Scientist: The YolD-like protein from Priestia koreensis offers a surface that mixes oily and aromatic side chains with charged ones. How can a small helical binder cover the former without stranding the latter away from water?

The target is: MKKQMGRTMVKWQPFASLPTQYEGIRDLIEEKNKLPRPILSDYQKEEISRVLQEALETQKTVHFTYYKNGMDLNEMGEISKIDLHTNTIVFIDVFSYQNIHKVEDIIDVRFA

The 64-residue starting binder is: QNIEELAIELLKRYVKKYGDSKKEMRKLYRIIMEEFAEQGISKDETFRFSSAWFLYWRRLRAQQ

Folding the sequences together gives this model.
């Protein structure tokens, strides 16, 4: 399997097959290069809380980064609800789908 | 040659083959975000990609 290091600027050759074939090899890809869960400082947690609250109030689009399965993943959209009972948020992505995230998994939130 | 241009190029190729529905675009976007995470693409580049991708997709939808 060839390592995708990009010295030749391959025009998304790995992506050329992703739309139709990705499902069949996804499990193998997801097991590689897992990262530990980030440890956030108190400052970072406070900043996330501030931005989440402002995003909820303004309904402005944010870049939202969260930890899942050894990866730092990005979503783009709006914060629809912050549920303190379950310690979760409801995120409406730019495609209008609901996604629910645990607050403990949030790494970063920034306005777009 | 930059990340914004690459986003538009990838989206054009995908839309030509599979259309531009919300479902297909969300599926593609999530696959790309996982690939970026695995390749160690910076948050700055990821955000620039996402913004360009979304704006271009919105323009395509508005032309219909």
């Amino acid at each position: 399997m060839k390592k995708q290091m990009g010295r030749t600027m391959v025009k998304w050759q790995p992506f050329a097959s992703l739309p139709t074939q990705y499902e069949g090899i996804r499990d193998l890809i997801e097991e590689k290069n897992k990262l530990p869960r980030p440890i956030l400082s108190d400052y970072q947690k406070e900043e996330i809380s501030r931005v989440l609250q402002e995003a909820l109030e303004t309904q402005k689009t944010v870049h939202f980064t969260y930890y899942k399965n050894g990866m730092d993943l990005n979503e783009m959209g709006e914060i629809s609800k912050i549920d303190l009972h379950t310690n979760t948020i409801v995120f409406i992505d730019v495609f209008s789908y609901q996604n629910i995230h645990k607050v403990e998994d949030i790494i970063d939130v920034r306005f777009a | 040659q930059n990340i914004e241009e690459l986003a538009i190029e990838l989206l054009k190729r995908y839309v030509k083959k599979y259309g531009d529905s919300k479902k297909e675009m969300r599926k593609l976007y999530r696959i790309i975000m996982e690939e970026f995470a695995e390749q160690g693409i910076s948050k700055d580049e990821t955000f620039r990609f996402s913004s360009a991708w979304f704006l271009y997709w919105r323009r395509l939808r508005a032309q219909q």

Colleague: Every structure and effect on binding here comes from calculation, not experiment. The starting binder has no reliably predicted position on the target. Each mutant is compared with the parent sequence, meaning the best binder so far.

Scientist: Would Arg26Glu, in the binder's second helix, be expected to raise or lower binding?

Colleague: Lower it, most likely. The substitution reverses a charge, but neither version docks convincingly, so no particular contact can be blamed.

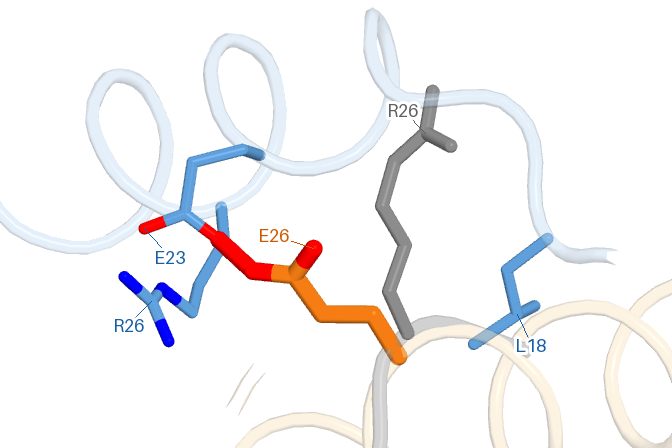
Arg26Glu near target Leu18, Glu23 and Arg26, with the old binder laid onto the new pose, the old side chain gray, the new one orange and target residues blue. In every panel, a dashed line is a polar contact in that particular model; the text counts only contacts that most of the models share.

Scientist: After Lys22Ile in the second helix and Ser51Lys in the third, does the binder hold on more or less avidly?

Colleague: Less avidly, the prediction suggests. One positive charge goes and another appears, but placement stays too uncertain to explain the loss.

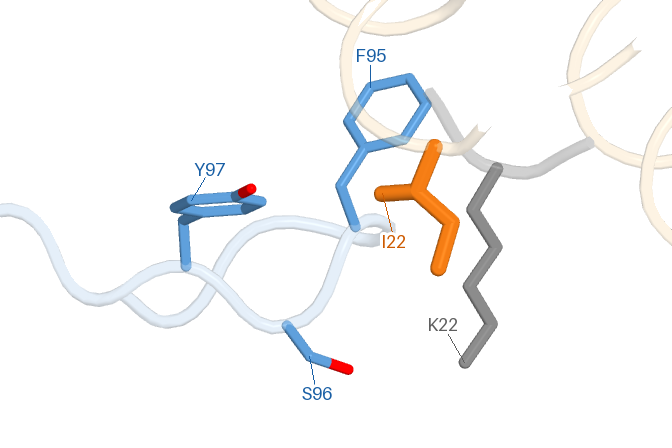
Lys22Ile with target Phe95, Ser96 and Tyr97.

Scientist: What is the net effect of Phe36Leu with Ser51Asp?

Colleague: Essentially none is predicted. In the mutant, binder Leu36 rests against target Phe15 and binder Asp51 hydrogen-bonds to target His63. These plausible pairings bring no clear advantage, so the parent sequence stays.

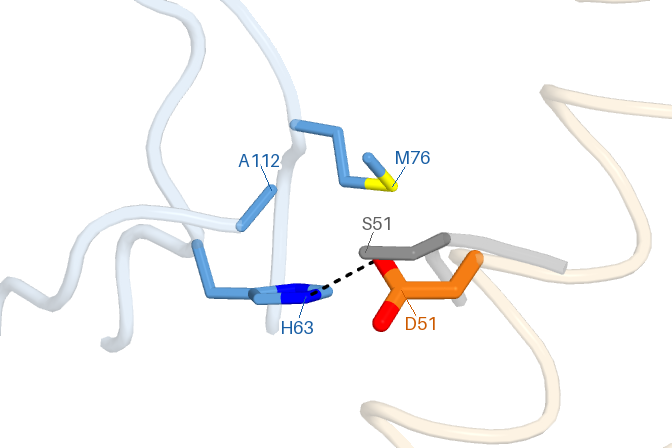
Ser51Asp with target His63, Met76 and Ala112.

Scientist: Is the mutant with Glu34Tyr and Ser50Gln a tighter or looser binder?

Colleague: Looser, as modelled. Both side chains grow and an acid disappears, but without a dependable pose the cause is unclear.

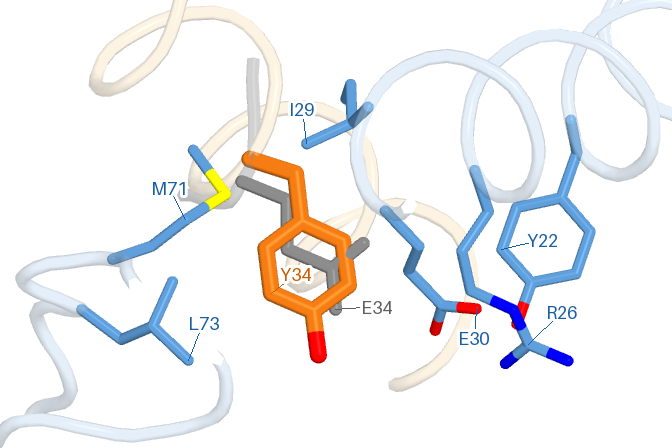
Glu34Tyr with target Tyr22, Arg26, Met71 and Leu73.

Scientist: With Leu10Tyr in the first helix and Leu28Phe in the second, is binding tightened or loosened?

Colleague: Seemingly neither, in the model. Two extra aromatic rings leave the docking unresolved, and the starting sequence remains the parent.

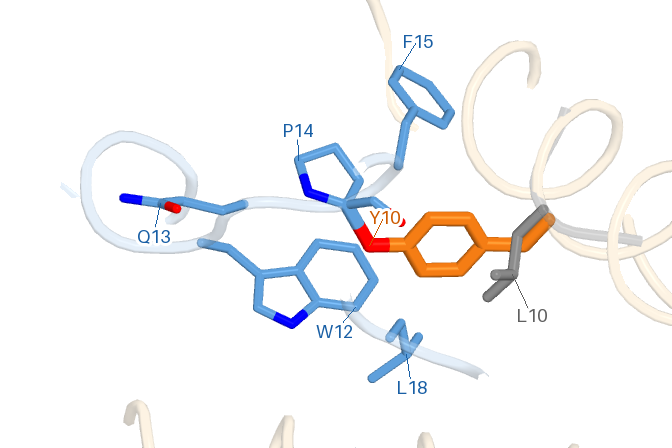
Leu10Tyr near target Trp12, Phe15 and Leu18, with the old binder laid onto the new pose.

Scientist: Would Lys22Trp with Phe47Thr raise or lower binding?

Colleague: Lower it, the prediction says. The second helix gains a ring and the third loses one, again with no trustworthy contacts to interpret.

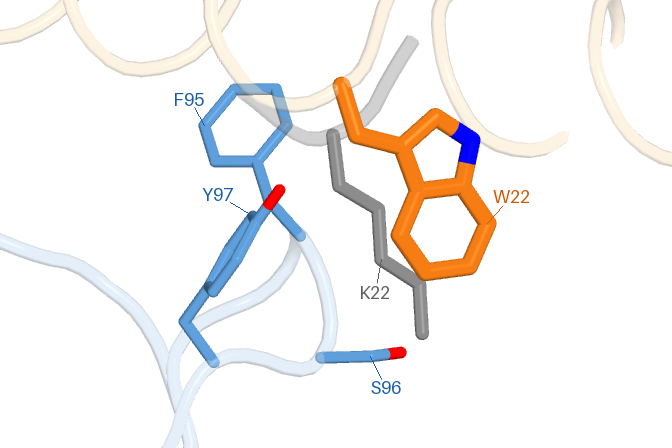
Lys22Trp near target Phe95, Ser96 and Tyr97, with the old binder laid onto the new pose.

Scientist: After Ile32Leu and Glu38Lys, both in the second helix, is binding more or less avid?

Colleague: More avid, by prediction, and this becomes the parent sequence. The binder now adopts a credible pose, though the new side chains don't explain why. Its Leu32 has no consistent partner, and its Lys38 lies near the target's Arg26, a pairing of like charges.

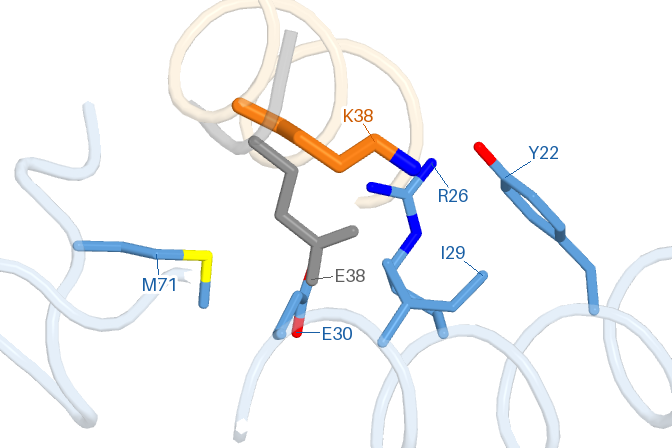
Glu38Lys with target Tyr22, Arg26, Ile29 and Glu30.

Scientist: What is the net effect of Lys23Ile and Arg26Asn?

Colleague: A large predicted loss, and the pose becomes uncertain again. Binder Lys23 only grazes target Tyr97. Binder Arg26, however, forms a salt bridge with target Asp93, lies against Phe95 and Tyr97, and hydrogen-bonds to Asn99. Short, neutral asparagine could hardly do all that, so I suspect this substitution, although the two aren't separated.

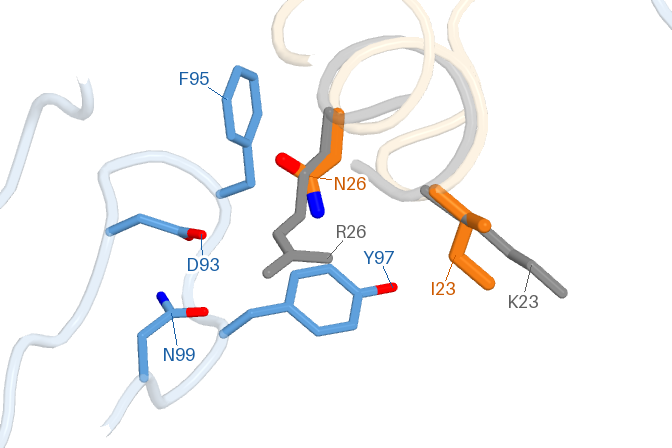
Arg26Asn and Lys23Ile with target Asp93, Phe95, Tyr97 and Asn99, the mutant laid onto the earlier design's pose.

Scientist: Is the mutant with Lys22Arg and Glu35Ile tighter or looser?

Colleague: Tighter, as computed, and both are carried forward. Binder Arg22 keeps the lysine's contact with target Phe95, without its hydrogen bond to Ser96. Binder position 35 trades polar bonds to target Tyr22 and Arg26 for a nonpolar contact with Ile25. Binder Lys38 also escapes its like-charge pairing. Any of these changes could contribute.

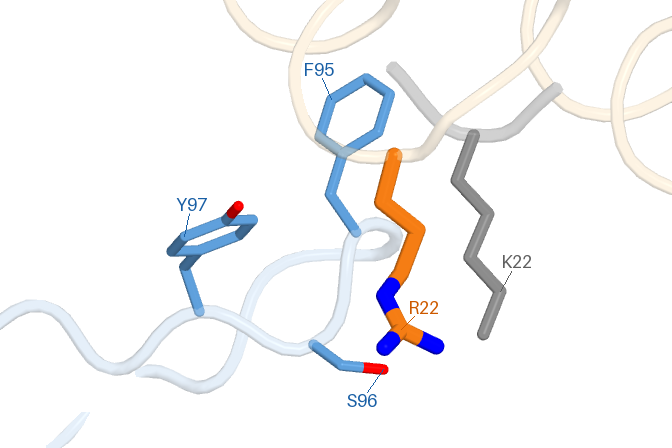
Lys22Arg with target Phe95, Ser96 and Tyr97.

Scientist: With Phe54Val alone, in the third helix, is binding tightened or loosened?

Colleague: Greatly tightened, by the look of the prediction, giving a new parent sequence. Valine touches the same target residues as phenylalanine, Met76 and Val94. Elsewhere, binder Lys27 gains a salt bridge with target Glu23, and binder Ile35 reaches target Leu18. Perhaps the smaller side chain lets the whole binder seat better.

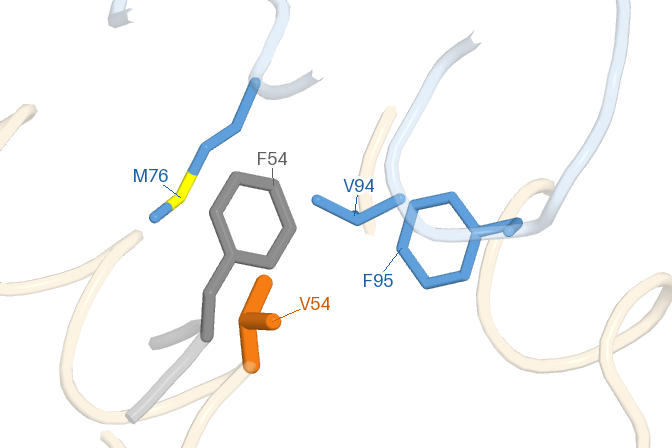
Phe54Val with target Met76, Val94 and Phe95.

Scientist: Would Tyr18Ile with Leu28Met raise or lower binding?

Colleague: Neither; predicted binding is about the same, so the parent sequence stands. Binder position 18, in the first helix, loses only a glancing touch on target Pro19 and Thr20. Binder Met28 leans on Pro19 just as leucine does.

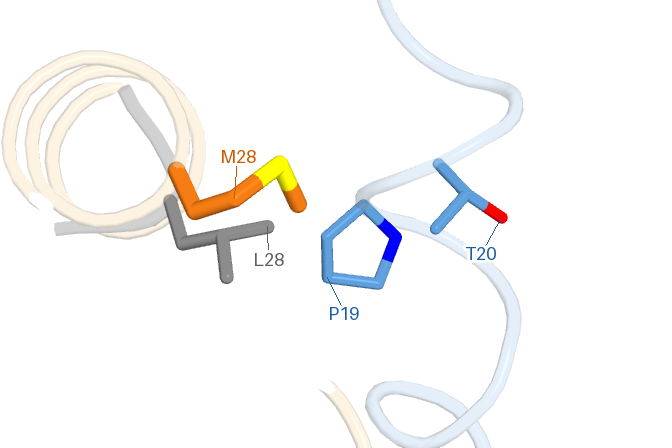
Leu28Met with target Pro19 and Thr20.

Scientist: After Met25Val and Phe47His, does it bind more or less avidly?

Colleague: More avidly, it seems from the model, and both join the parent sequence. Binder Val25 retains the contact with target Phe95. Binder His47 still lies against target His63 and Arg110, but its ring nitrogens allow something phenylalanine cannot offer, a hydrogen bond to target Asn74. Binder Tyr29 and Ser50 now bond to Asn74 too. That network may outweigh the loss of binder Lys27's salt bridge, though neither substitution is tested alone.

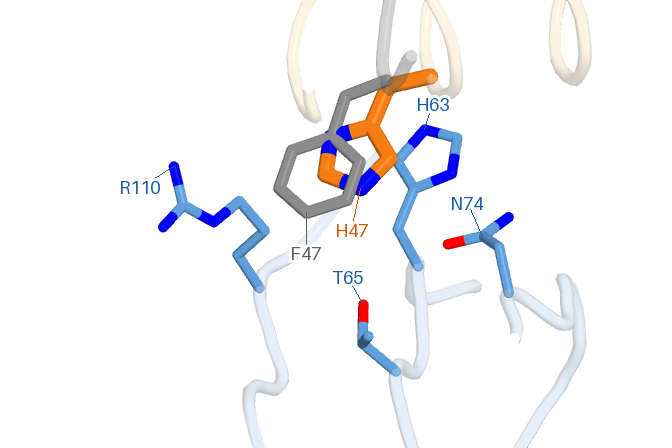
Phe47His with target His63, Thr65, Asn74 and Arg110.

Scientist: What is the net effect of Arg13Ile and Lys17Glu in the first helix?

Colleague: No real change is predicted, and neither is kept. Binder position 13 exchanges a hydrogen bond to the backbone of target Ala16 for contact with Trp12, while position 17 stops brushing target Thr20. The pose shifts, gaining contacts at target Pro19 and Tyr22 and losing some at Trp12 and Phe15, apparently an even trade.

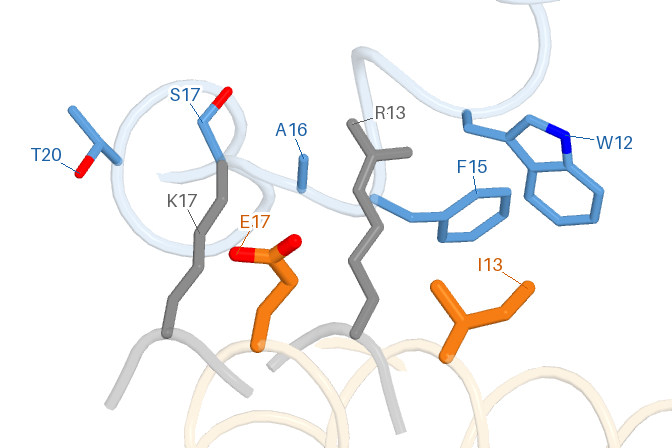
Arg13Ile and Lys17Glu with target Trp12, Ala16 and Thr20.

Scientist: Is the Trp57Tyr mutant tighter or looser?

Colleague: Looser, according to the calculation. Either ring on the binder's third helix meets target Phe95, but tryptophan's broader face probably covers it better. New contacts from binder Leu10 to target Pro19 and binder Glu45 to target Trp12 don't compensate.

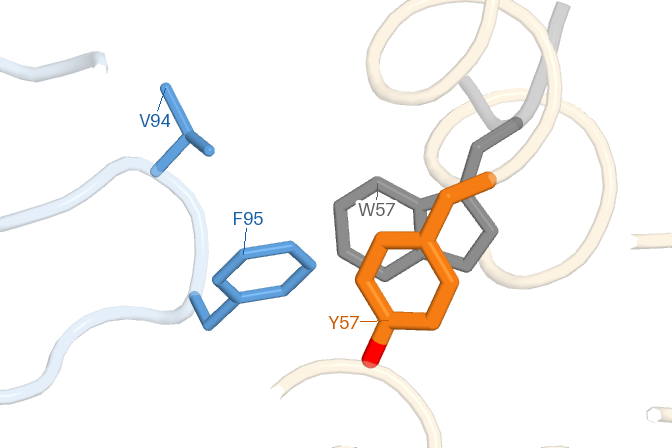
Trp57Tyr with target Val94 and Phe95.

Scientist: With Lys38Pro, is binding tightened or loosened?

Colleague: Loosened, in the prediction. By now binder Lys38 lays its chain against target Ile29 and Met71 and hydrogen-bonds to the backbone of Asn33. Proline keeps none of this and, lacking a backbone NH, may also disturb the second helix.

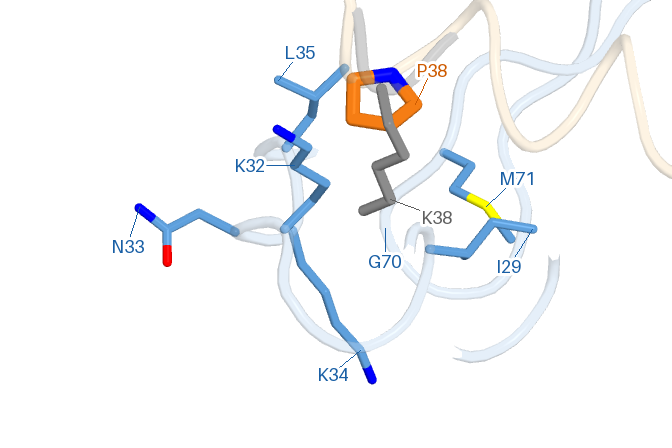
Lys38Pro with target Ile29, Asn33 and Met71.

Scientist: Would Tyr29Lys with Glu34Gly raise or lower binding?

Colleague: It is expected to lower it sharply. Binder Lys29 still touches target Phe95 but lacks tyrosine's hydrogen bond to Asn74, and the bonds from binder His47 and Ser50 to Asn74 vanish too. Binder Gly34 gives up the salt bridge with target Arg26 and most of the contact with Met71 and Leu73. Glycine also tends to destabilize helices, so either substitution could be costly.

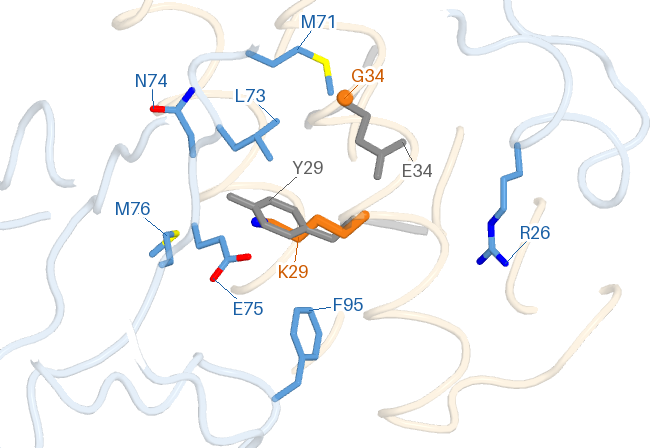
Tyr29Lys and Glu34Gly with target Arg26, Met71, Leu73, Asn74 and Phe95.

Scientist: After Lys23Arg together with Trp57Tyr, is binding more or less avid?

Colleague: Less avid, as modelled. Binder position 23 skims target Tyr97 either way, and binder Tyr57 again meets target Phe95. Since Trp57Tyr loses ground alone, it is the likely cause. Neither the arginine nor a new contact between binder Tyr18 and target Pro19 rescues it.

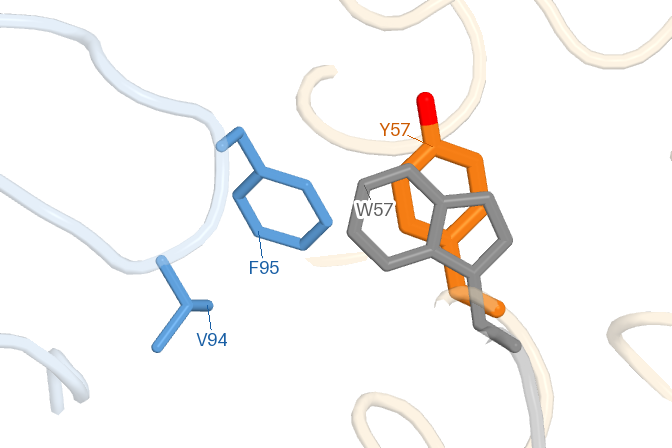
Trp57Tyr with target Val94 and Phe95.

Scientist: What is the net effect of Arg13Tyr and Met33Asn?

Colleague: A large loss in computed binding. Binder Tyr13 rests on target Ala16 instead of bonding to its backbone. Binder Asn33 bonds to the backbone of target Asn74, replacing methionine's snug contact with that residue. Meanwhile binder Tyr29 loses its bond to Asn74, and binder Arg26 its bond to target Asn99. Position 13 has already tolerated isoleucine, so I suspect Met33Asn, without proof. A new hydrogen bond may not repay disruption around it.

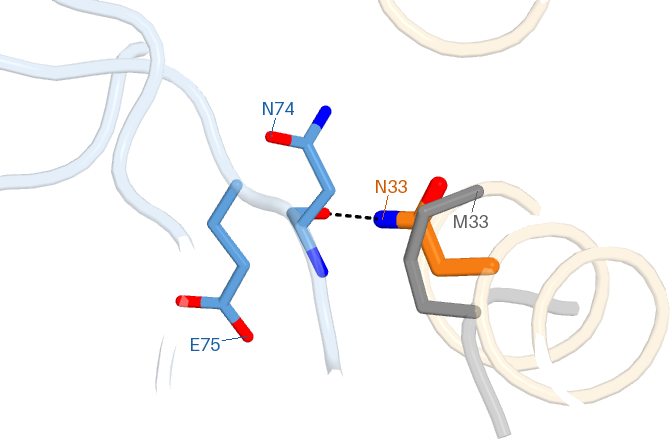
Met33Asn with target Asn74 and Glu75.

Scientist: Is the mutant with Arg13Ala and Ser51Ala tighter or looser?

Colleague: Neither; predicted affinity roughly matches the parent sequence, which stays. Binder position 13 loses its hydrogen bond to the backbone of target Ala16, and position 51 loses its bond to target His63. Both bonds look dispensable, perhaps because water can replace them.

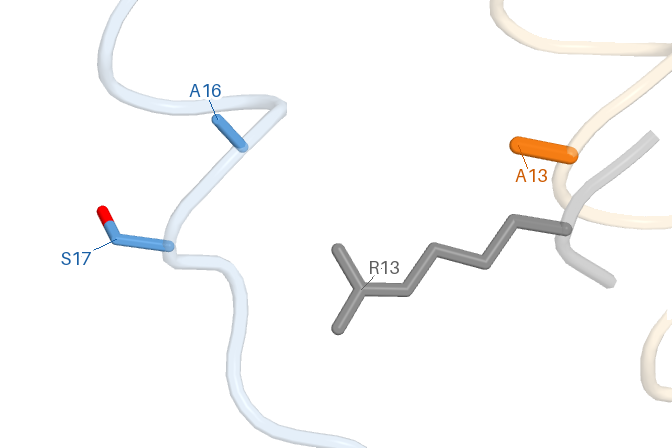
Arg13Ala with target Ala16 and Ser17.

Scientist: Which design comes out best overall?

Colleague: The one combining Lys22Arg, Met25Val, Ile32Leu, Glu35Ile, Glu38Lys, Phe47His and Phe54Val. It is predicted to bind far better than the start, with a well-defined interface.

Its sequence is: QNIEELAIELLKRYVKKYGDSRKEVRKLYRILMEIFAKQGISKDETHRFSSAWVLYWRRLRAQQ

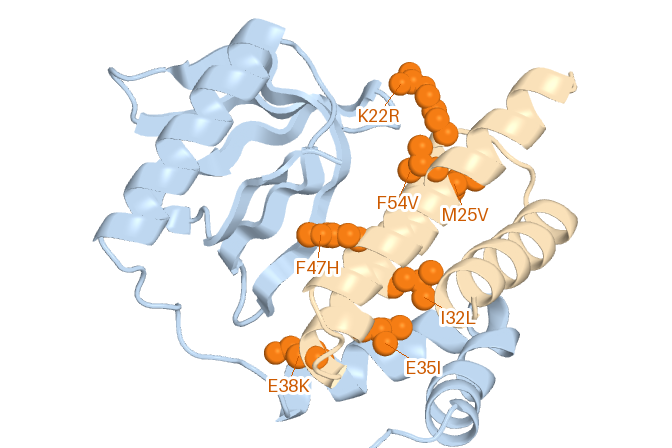
The whole final complex, with the target pale blue, the binder pale orange and side chains that differ from the start as orange spheres.

Scientist: So what does this target want from a binder?

Colleague: The predictions favor surrounding target Phe95 with binder Arg22, Val25, Arg26, Tyr29, Trp53 and Trp57, with tryptophan preferred over tyrosine at 57. Next to that cluster, binder position 54 does better with compact valine than with phenylalanine against target Met76 and Val94.

They also favor matched polar partners: binder Arg26 for target Asp93 and Asn99, binder Glu34 for target Arg26, and binder Tyr29, His47 and Ser50 bonding to target Asn74, with nonpolar Met33 alongside. Most of that evidence comes from paired substitutions, so individual shares are uncertain.

On the target's helices, binder Leu6, Leu10, Ile35 and Phe36 supply nonpolar cover for the stretch including Trp12, Phe15 and Ile25, while the long binder Lys38 reaches target Ile29 and Asn33. Binder positions 13, 17, 18, 28 and 51 appear more forgiving. What the predictions discourage is proline at 38, extra bulk at 54, a smaller ring at 57, and changes that break the binder's Arg26 salt bridge or the network around target Asn74.